The target is macrophage migration inhibitory factor (MIF) from Eubacteriales.

Target sequence: MPYICVNLTKKLSDQQKDAIKSGLGEKISLIPGKSEKALMVDFSEGHTMYFAGEKRDLAFVDVRCYKTAEFENKKAFTEAVFELMEKETGLTADDVYLSWGEYDTWGTKGSMK

Starting binder sequence: GMSRPQLQARLDQVRRRFVRTLVQEDTGIGAGFIQRFNATMALPDLAERVREAERSADDLQRAAAAERAAQ

Predicted starting complex, target first:
């Protein structure tokens, strides 16, 4: 049960958002036990962002998952997200940060796991 | 044989190649290769993991090239 928010300075077209959503959906299975069926994707665009004191076109990808996953699998998905962001937005690896949040409990279907 | 640091560096290179192909040359064939990658990452022996990862990346690149040629 993952939630991913793509936070960035650029405003994306609907086509770009759909492409990123589809790519995330296809690649989340790099994490065993995760699938698009339980994936929530969110976009938060038009931000003002700074890196190293400089205003730039940037993105922060906030990945939140129920329970833990193996580091090599998380590495592979993380690298896939960097490739996907470059493909669909033009932001390179120097413009993008990603973090993993792993949670012991998750609210779903009106209850908690 | 390769040292453990050399094996890890090779695994990193192969993983990056696999992932780049999976995203940049996606032709709808990725699901089976992802399952294979997950099984490979579960292998306990690092040298075997590297060998199988390399084969998987090579197979994916060949399959992606074949799909492009058919279009």
């Amino acid at each position: 049960m993952p939630y991913i928010c793509v936070n960035l300075t650029k405003k994306l077209s609907d086509q770009q958002k759909d492409a990123i959503k589809s790519g995330l959906g296809e690649k989340i299975s790099l994490i065993p036990g995760k699938s698009e069926k339980a994936l929530m994707v969110d976009f938060s665009e038009g931000h003002t962002m700074y890196f190293a004191g400089e205003k730039r076109d940037l993105a922060f990808v906030d990945v939140r998952c129920y329970k833990t996953a193996e580091f090599e699998n998380k590495k592979a998905f993380t690298e896939a997200v960097f490739e996907l962001m470059e493909k669909e937005t033009g932001l390179t690896a120097d413009d993008v940060y990603l973090s993993w949040g792993e949670y012991d409990t998750w609210g779903t279907k009106g209850s908690m796991k | 044989g390769m040292s453990r640091p050399q094996l890890q560096a090779r695994l990193d290179q192969v993983r990056r190649r696999f992932v780049r192909t999976l995203v940049q040359e996606d032709t709808g064939i990725g699901a089976g290769f992802i399952q294979r990658f997950n099984a490979t990452m579960a292998l306990p022996d690092l040298a075997e993991r590297v060998r199988e990862a390399e084969r998987s990346a090579d197979d994916l690149q060949r399959a992606a090239a074949a799909e492009r040629a058919a279009q």

Every structure and binding effect described here is a computed prediction, not a measurement.

## Candidate 1

The binder's Gln8 hydrogen-bonds to target Glu72, and its Ile34 rests against target Ser29 and Leu30. Is Gln8Met/Ile34Arg a better binder than the parent sequence, the best design so far? No, it is predicted to bind far worse, with no reliable pose. Losing a hydrogen bond or putting a charge beside leucine could each be responsible.

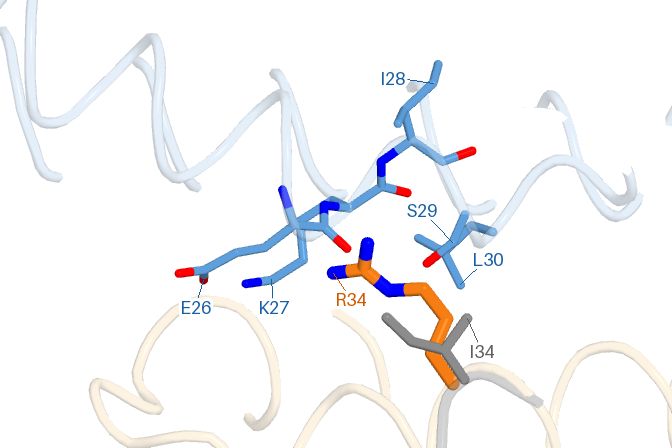
Ile34Arg overlaid on the parent pose near target Ser29 and Leu30, with the old side chain gray, the new one orange and the target's residues blue. These views use one predicted model apiece and draw its polar contacts as dashes; the text counts only contacts that most of the models share.

## Candidate 2

Binder Leu11 grazes target Glu72, while Ile34 meets target Ser29 and Leu30. What does Leu11Phe/Ile34Phe do to binding? It severely impairs predicted binding, and no convincing complex forms. Both positions stay hydrophobic, so the bulk or shape of a ring may be the trouble.

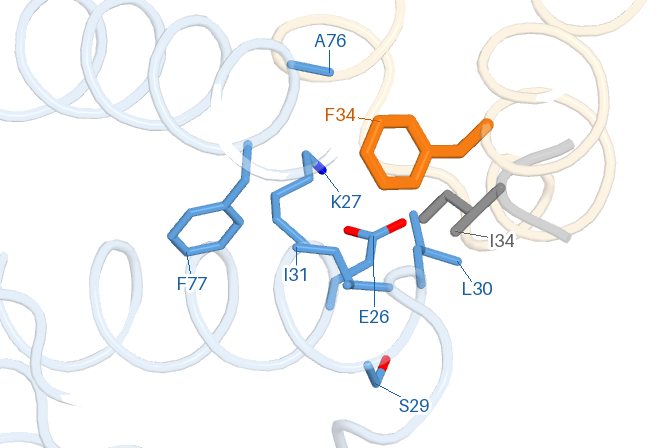
Ile34Phe near target Ser29 and Leu30.

## Candidate 3

Binder Gln24 hydrogen-bonds to target Glu83, while Gly30 and Arg49 make no steady contact. With Gln24Arg/Gly30Ser/Arg49Lys, does the binder hold on any differently? Yes, it holds better in the model and becomes the parent sequence. Arg24 forms salt bridges with target Glu83 and Glu86 and leans on Lys87. Ser30 brushes target Lys27, and Lys49 stays clear. Pairing a positive charge with two glutamates is a plausible reason, though no substitution is tested alone.

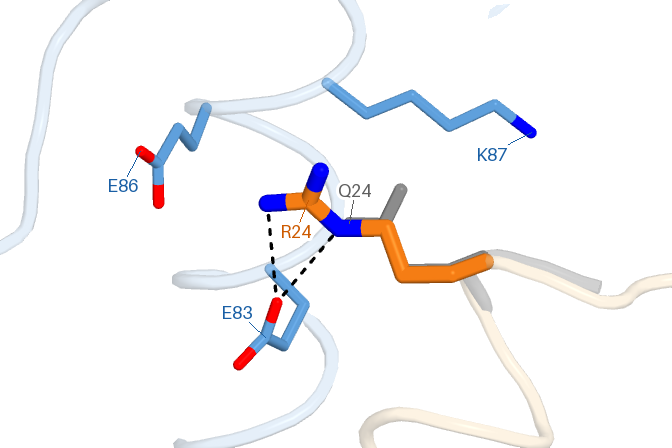
Gln24Arg with target Glu83, Glu86 and Lys87.

## Candidate 4

Binder Arg15 forms salt bridges with target Glu72 and Glu79, and Arg20 forms one with target Glu83. Would Arg15Gln/Arg20His bind more weakly or more strongly? More weakly, the prediction says. Gln15 hydrogen-bonds to target Glu79 and His20 to target Glu83, but the salt bridges are gone, suggesting that this acidic helix prefers charged partners.

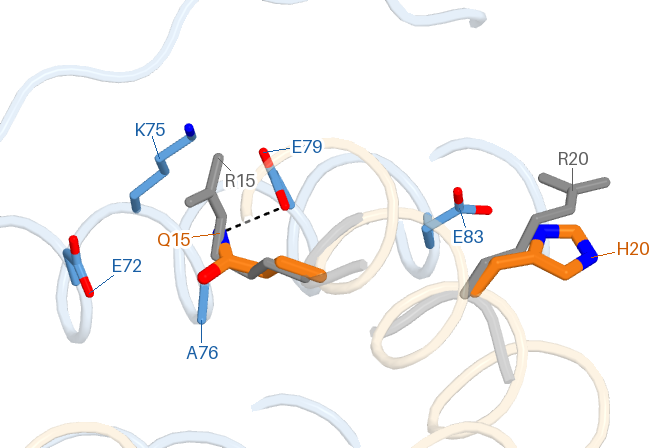
Arg15Gln/Arg20His with target Glu72, Glu79 and Glu83.

## Candidate 5

Binder Arg24 pairs with target Glu83 and Glu86, while loop residues Thr27 and Ile29 have no steady partner. Does Arg24Val/Thr27Lys/Ile29Asp improve on the parent sequence? No, computed binding is far worse, and the placement is uncertain. Valine cannot make salt bridges, though the loop substitutions may also matter.

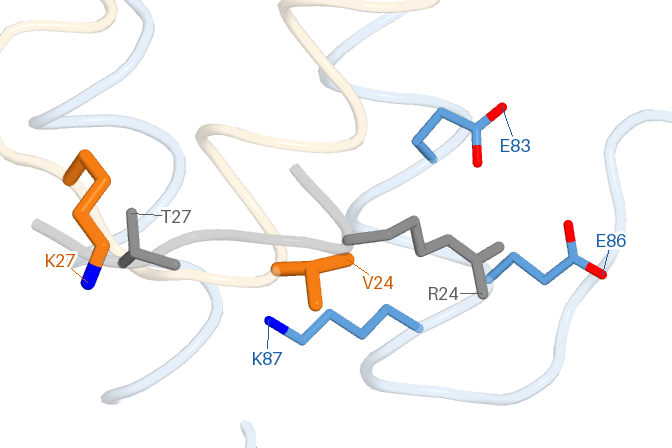
Arg24Val/Thr27Lys overlaid on the parent pose near target Glu83, Glu86 and Lys87.

## Candidate 6

Binder Arg16 lightly touches target Glu79, and Leu22 skims target Lys27 and Leu30. How does Arg16Tyr/Leu22Ile affect binding? Predicted binding drops sharply, leaving no trustworthy pose. Such light contacts do not explain so large a loss.

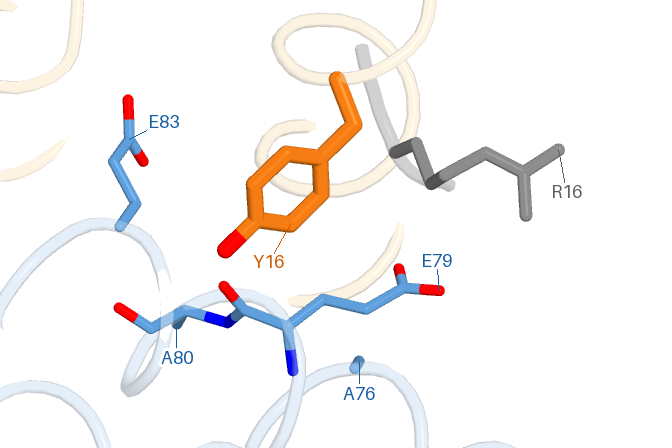
Arg16Tyr near target Glu79 and Glu83.

## Candidate 7

Binder Gln8 hydrogen-bonds to target Glu72, Arg20 pairs with target Glu83, and Met41 lies against target Glu72 and Asn73. Does Gln8Phe/Arg20Met/Met41Gln change the binder's grip? Yes, the modelled grip is far weaker, with no settled pose. The substitutions remove a hydrogen-bond donor, a charge and a nonpolar side chain, and any could contribute.

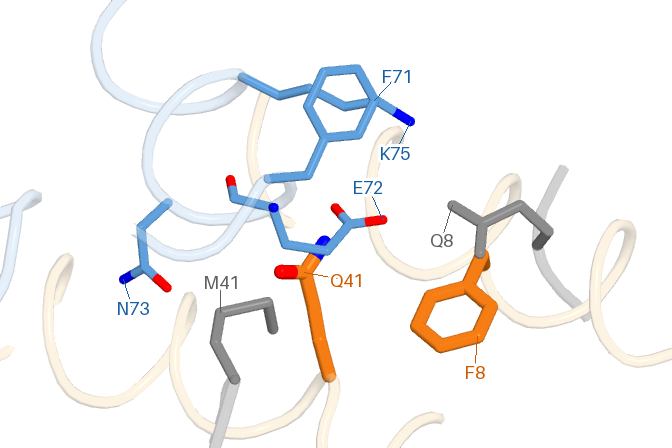
Met41Gln and Gln8Phe overlaid on the parent pose near target Glu72 and Asn73.

## Candidate 8

Binder Phe18 just reaches target Leu30, and Ile34 sits against target Ser29 and Leu30. Would Phe18Tyr/Ile34Leu be weaker or stronger? Much weaker by prediction, with no dependable complex. Both changes are conservative, so the fit around target Leu30 may be exacting. Ile34 has now failed as arginine, phenylalanine and leucine, though always alongside another substitution.

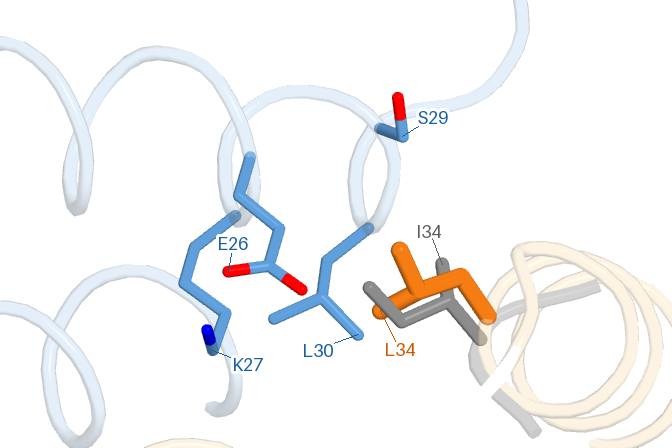
Ile34Leu near target Ser29 and Leu30.

## Candidate 9

Binder Asp26 has no steady contact, while Met41 touches target Glu72 and Asn73. Is Asp26His/Met41Lys the better binder? No, it is expected to bind far worse and finds no clear position. Lysine might seem suited to a glutamate neighbor, but methionine's nonpolar packing may matter more, or the loop may need its aspartate.

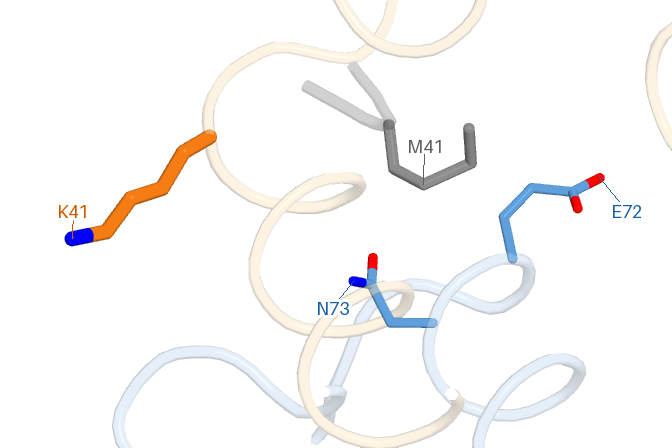
Met41Lys overlaid on the parent pose near target Glu72 and Asn73.

## Candidate 10

Neither Ala31 in the binder's second helix nor Ser56 in its third steadily touches the target. What effect does Ala31Ser/Ser56Leu have? It enhances predicted binding and becomes the parent sequence. Both new residues stay off the interface, while binder Ser30 gains contact with target Glu26 and Met41 loses target Asn73. The contacts offer no clear explanation.

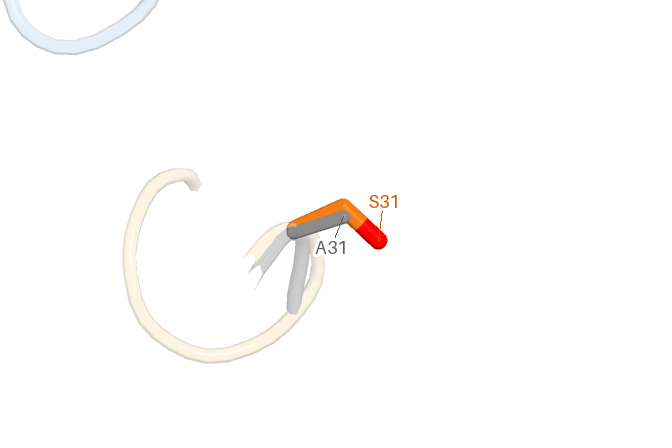
Ala31Ser, with no target residue close enough to draw.

## Candidate 11

Binder Ile29 in the loop and Asp58 in the third helix also lack steady contacts. Does Ile29Asp/Asp58Glu alter the hold? Yes, the computed hold improves, making this the parent sequence. Neither new residue engages the target. Binder Asp26 no longer sits near the like-charged target Glu26, which may help, although binder Arg24 and Ser30 lose some packing. Since Asp29 is tolerated here, candidate 5 more likely suffered from its other substitutions.

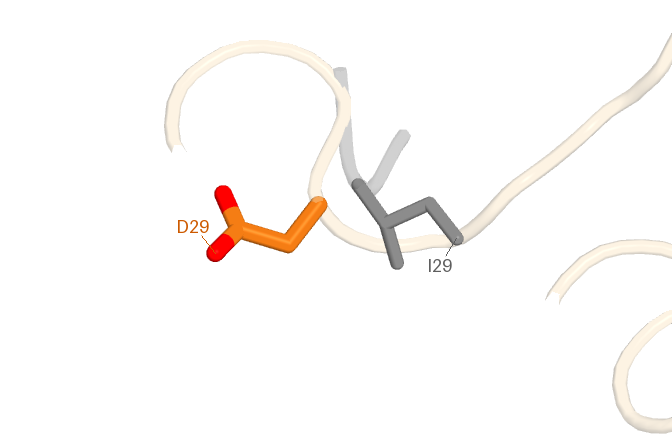
Ile29Asp, with no target residue within drawing range.

## Candidate 12

Binder Gln35 in the second helix and Leu43 in a loop have no lasting target contact. Would Gln35Arg/Leu43Ile bind more weakly or more strongly? Probably neither, as the predictions are roughly equal and the parent sequence stays. The new side chains also miss the target, which fits the outcome.

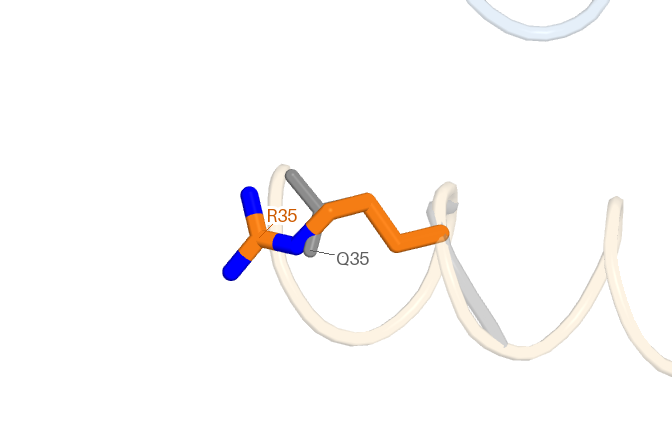
Gln35Arg, with no target residue near enough to show.

## Candidate 13

Binder Arg16 now forms a salt bridge with target Glu79. Binder Asn38 hydrogen-bonds to target Asn73 and the backbone of Ser29, and touches Leu30 and Pro32. Does Arg16His/Asn38Tyr outdo the parent sequence? No, its predicted binding is far worse. His16 only grazes target Glu79 and Glu83, Tyr38 keeps only target Pro32, and binder Met41 loses target Glu72. Losing the salt bridge and both hydrogen bonds is the likely cost.

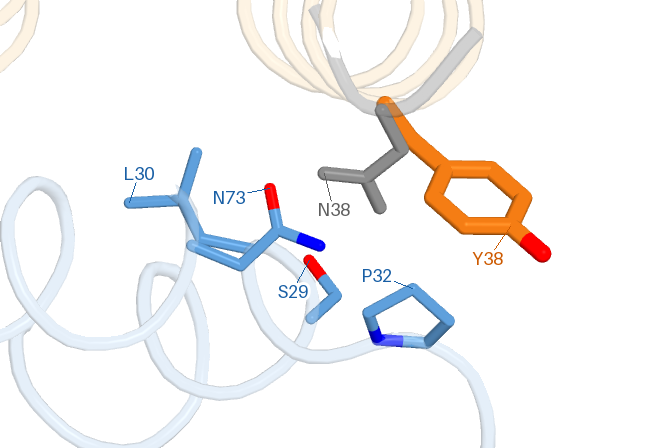
Asn38Tyr with target Ser29, Leu30, Pro32 and Asn73.

## Candidate 14

Binder Val23 nestles among target Ala80, Glu83 and Leu84, Phe37 covers target Leu30 and Ala76, and Asn38 links target Ser29 and Asn73. What does Val23Ala/Phe37Tyr/Asn38Ser do? It greatly impairs modelled binding, and no credible pose remains. Alanine may leave a gap, tyrosine brings a hydroxyl to a nonpolar patch, and serine may be too short to reach both partners.

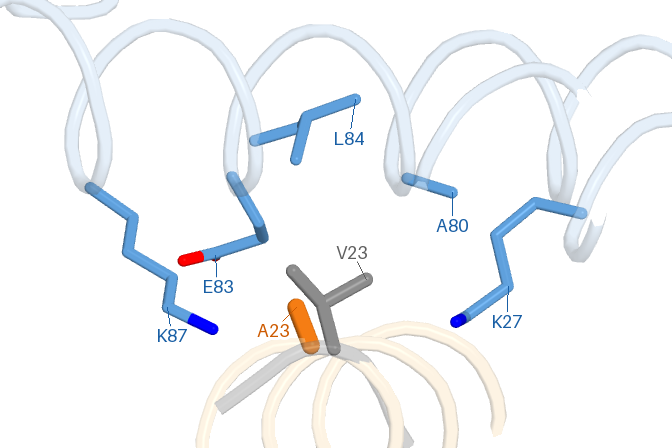
Val23Ala overlaid on the parent pose near target Ala80, Glu83 and Leu84.

## Candidate 15

Binder Val19 lies against target Ala76, Glu79 and Ala80, a helical turn from where Val23 meets target Ala80 and Leu84. Does Val19Trp/Val23Phe hold on differently? Yes, it is predicted to lose its hold badly, with no reliable docking. The target's small alanines probably let the helices approach closely, leaving little room for rings.

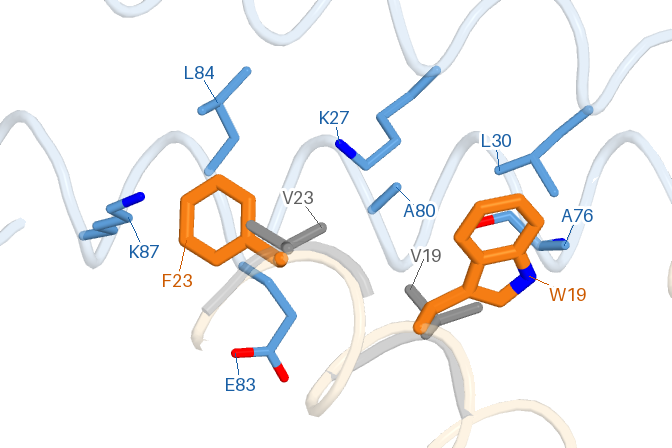
Val23Phe and Val19Trp overlaid on the parent pose near target Ala76, Ala80 and Leu84.

## Candidate 16

Binder Arg20 pairs with target Glu83, and Leu22 rests against target Lys27. Would Arg20Tyr/Leu22Asp be weaker or stronger? Far weaker in the calculation, with the pose unresolved. Tyrosine forfeits the salt bridge, and aspartate, although opposite in charge to lysine, may be a poor replacement for leucine's packing.

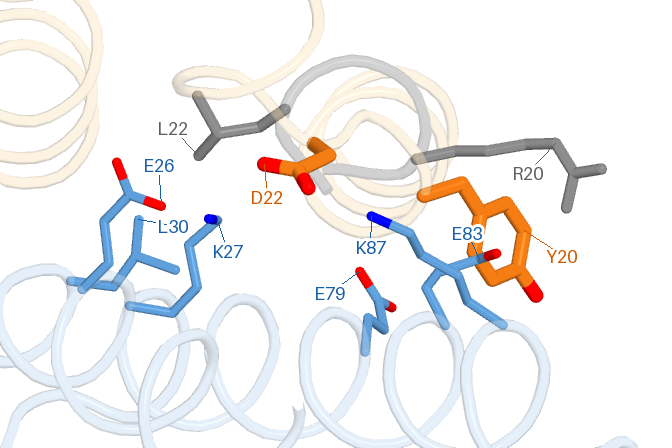
Arg20Tyr/Leu22Asp overlaid on the parent pose near target Lys27 and Glu83.

## Candidate 17

Binder Arg15 bridges target Glu72 and Glu79, and Met41 touches target Glu72. Is Arg15Tyr/Met41Leu an improvement? No, it is predicted to bind worse. Leu41 meets target Glu72 and Asn73, but Tyr15 has no steady contact, and binder Gln8 loses its hydrogen bond to target Glu72. As with glutamine at position 15, the missing salt bridges are the likely cause.

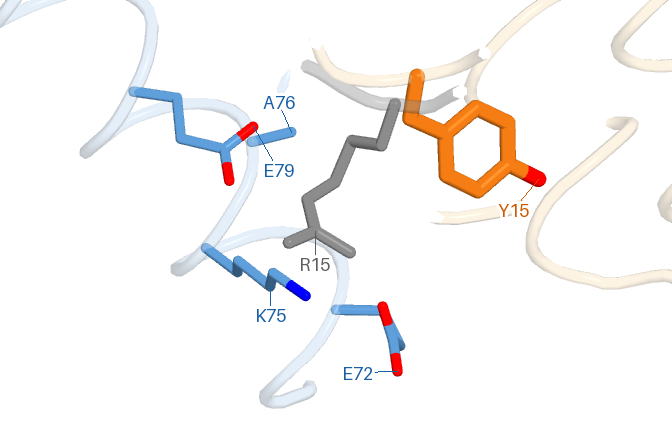
Arg15Tyr with target Glu72, Lys75, Ala76 and Glu79.

## Candidate 18

Binder Leu22 contacts target Lys27, and Asn38 hydrogen-bonds to target Ser29 and Asn73. How does Leu22His/Asn38Val affect binding? Computed binding falls steeply, with no well-defined complex. Valine's side chain cannot hydrogen-bond, which fits the losses seen with tyrosine and serine at position 38, but His22 may share the blame.

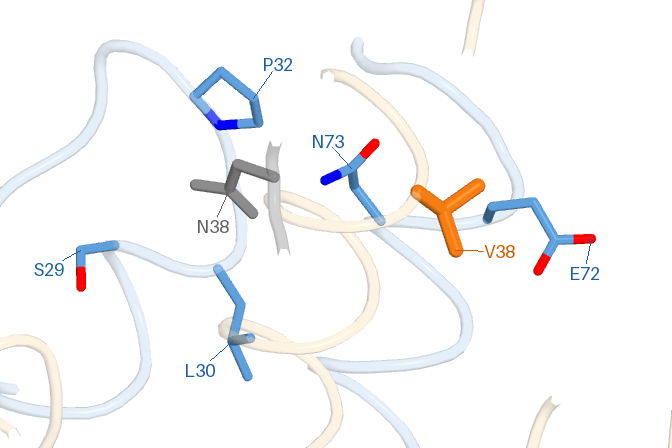
Asn38Val overlaid on the parent pose near target Ser29, Pro32 and Asn73.

## Candidate 19

Binder Arg20 pairs with target Glu83, Leu22 meets target Lys27, and Val23 fits against target Ala80 and Leu84. Does Arg20Tyr/Leu22Lys/Val23Tyr change the hold? Yes, the predicted hold is far poorer, and no pose is convincing. A lost salt bridge, two neighboring lysines and a ring in a valine-sized space are all possible reasons.

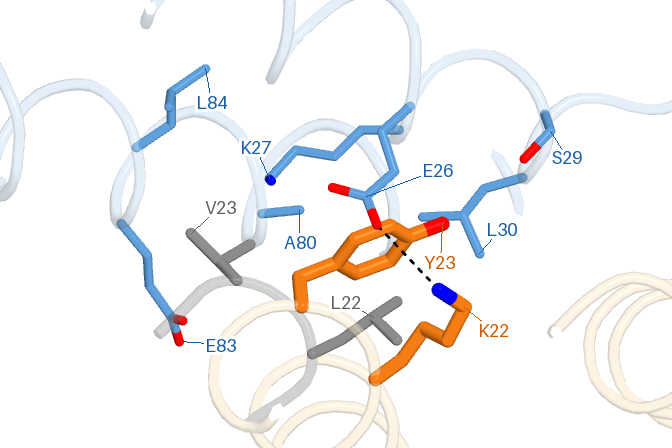
Val23Tyr and Leu22Lys near target Lys27, Ala80 and Leu84.

## What the predictions favor

The best design is candidate 11, which carries Gln24Arg/Ile29Asp/Gly30Ser/Ala31Ser/Arg49Lys/Ser56Leu/Asp58Glu. It has a confidently modelled interface and is predicted to bind far better than the starting design.

Final binder sequence: GMSRPQLQARLDQVRRRFVRTLVREDTGDSSGFIQRFNATMALPDLAEKVREAERLAEDLQRAAAAERAAQ

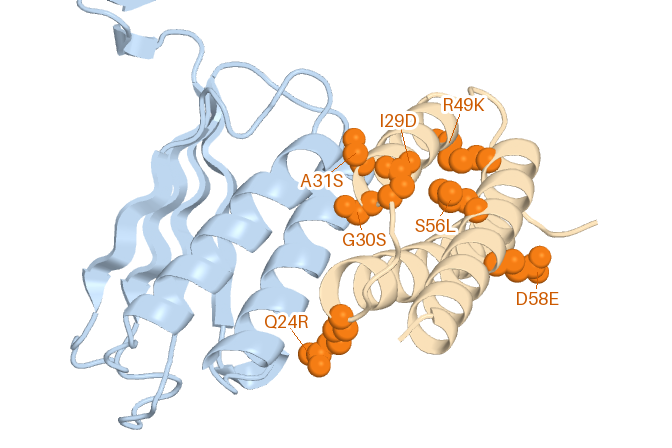
The final complex, with the target pale blue, the binder pale orange and the side chains that differ from the start as orange spheres.

The predictions favor arginines at binder positions 15, 16, 20 and 24, facing target Glu72, Glu79, Glu83 and Glu86. Beside them, compact valines at 19 and 23 suit the surface formed by target Ala76, Ala80 and Leu84, with Leu22 against target Lys27.

On the binder's second helix, they favor Ile34 and Phe37 around target Leu30, Asn38 hydrogen-bonding to target Ser29 and Asn73, and a nonpolar residue at 41 against target Glu72. Binder Gln8 and Ser30 add hydrogen bonds to target Glu72 and Glu26, respectively.

The predictions argue against removing the arginines, resizing the valines, or replacing Leu22, Ile34 or Asn38, and are more accepting of changes away from the interface. Because every candidate combines substitutions, each single-position preference remains an inference.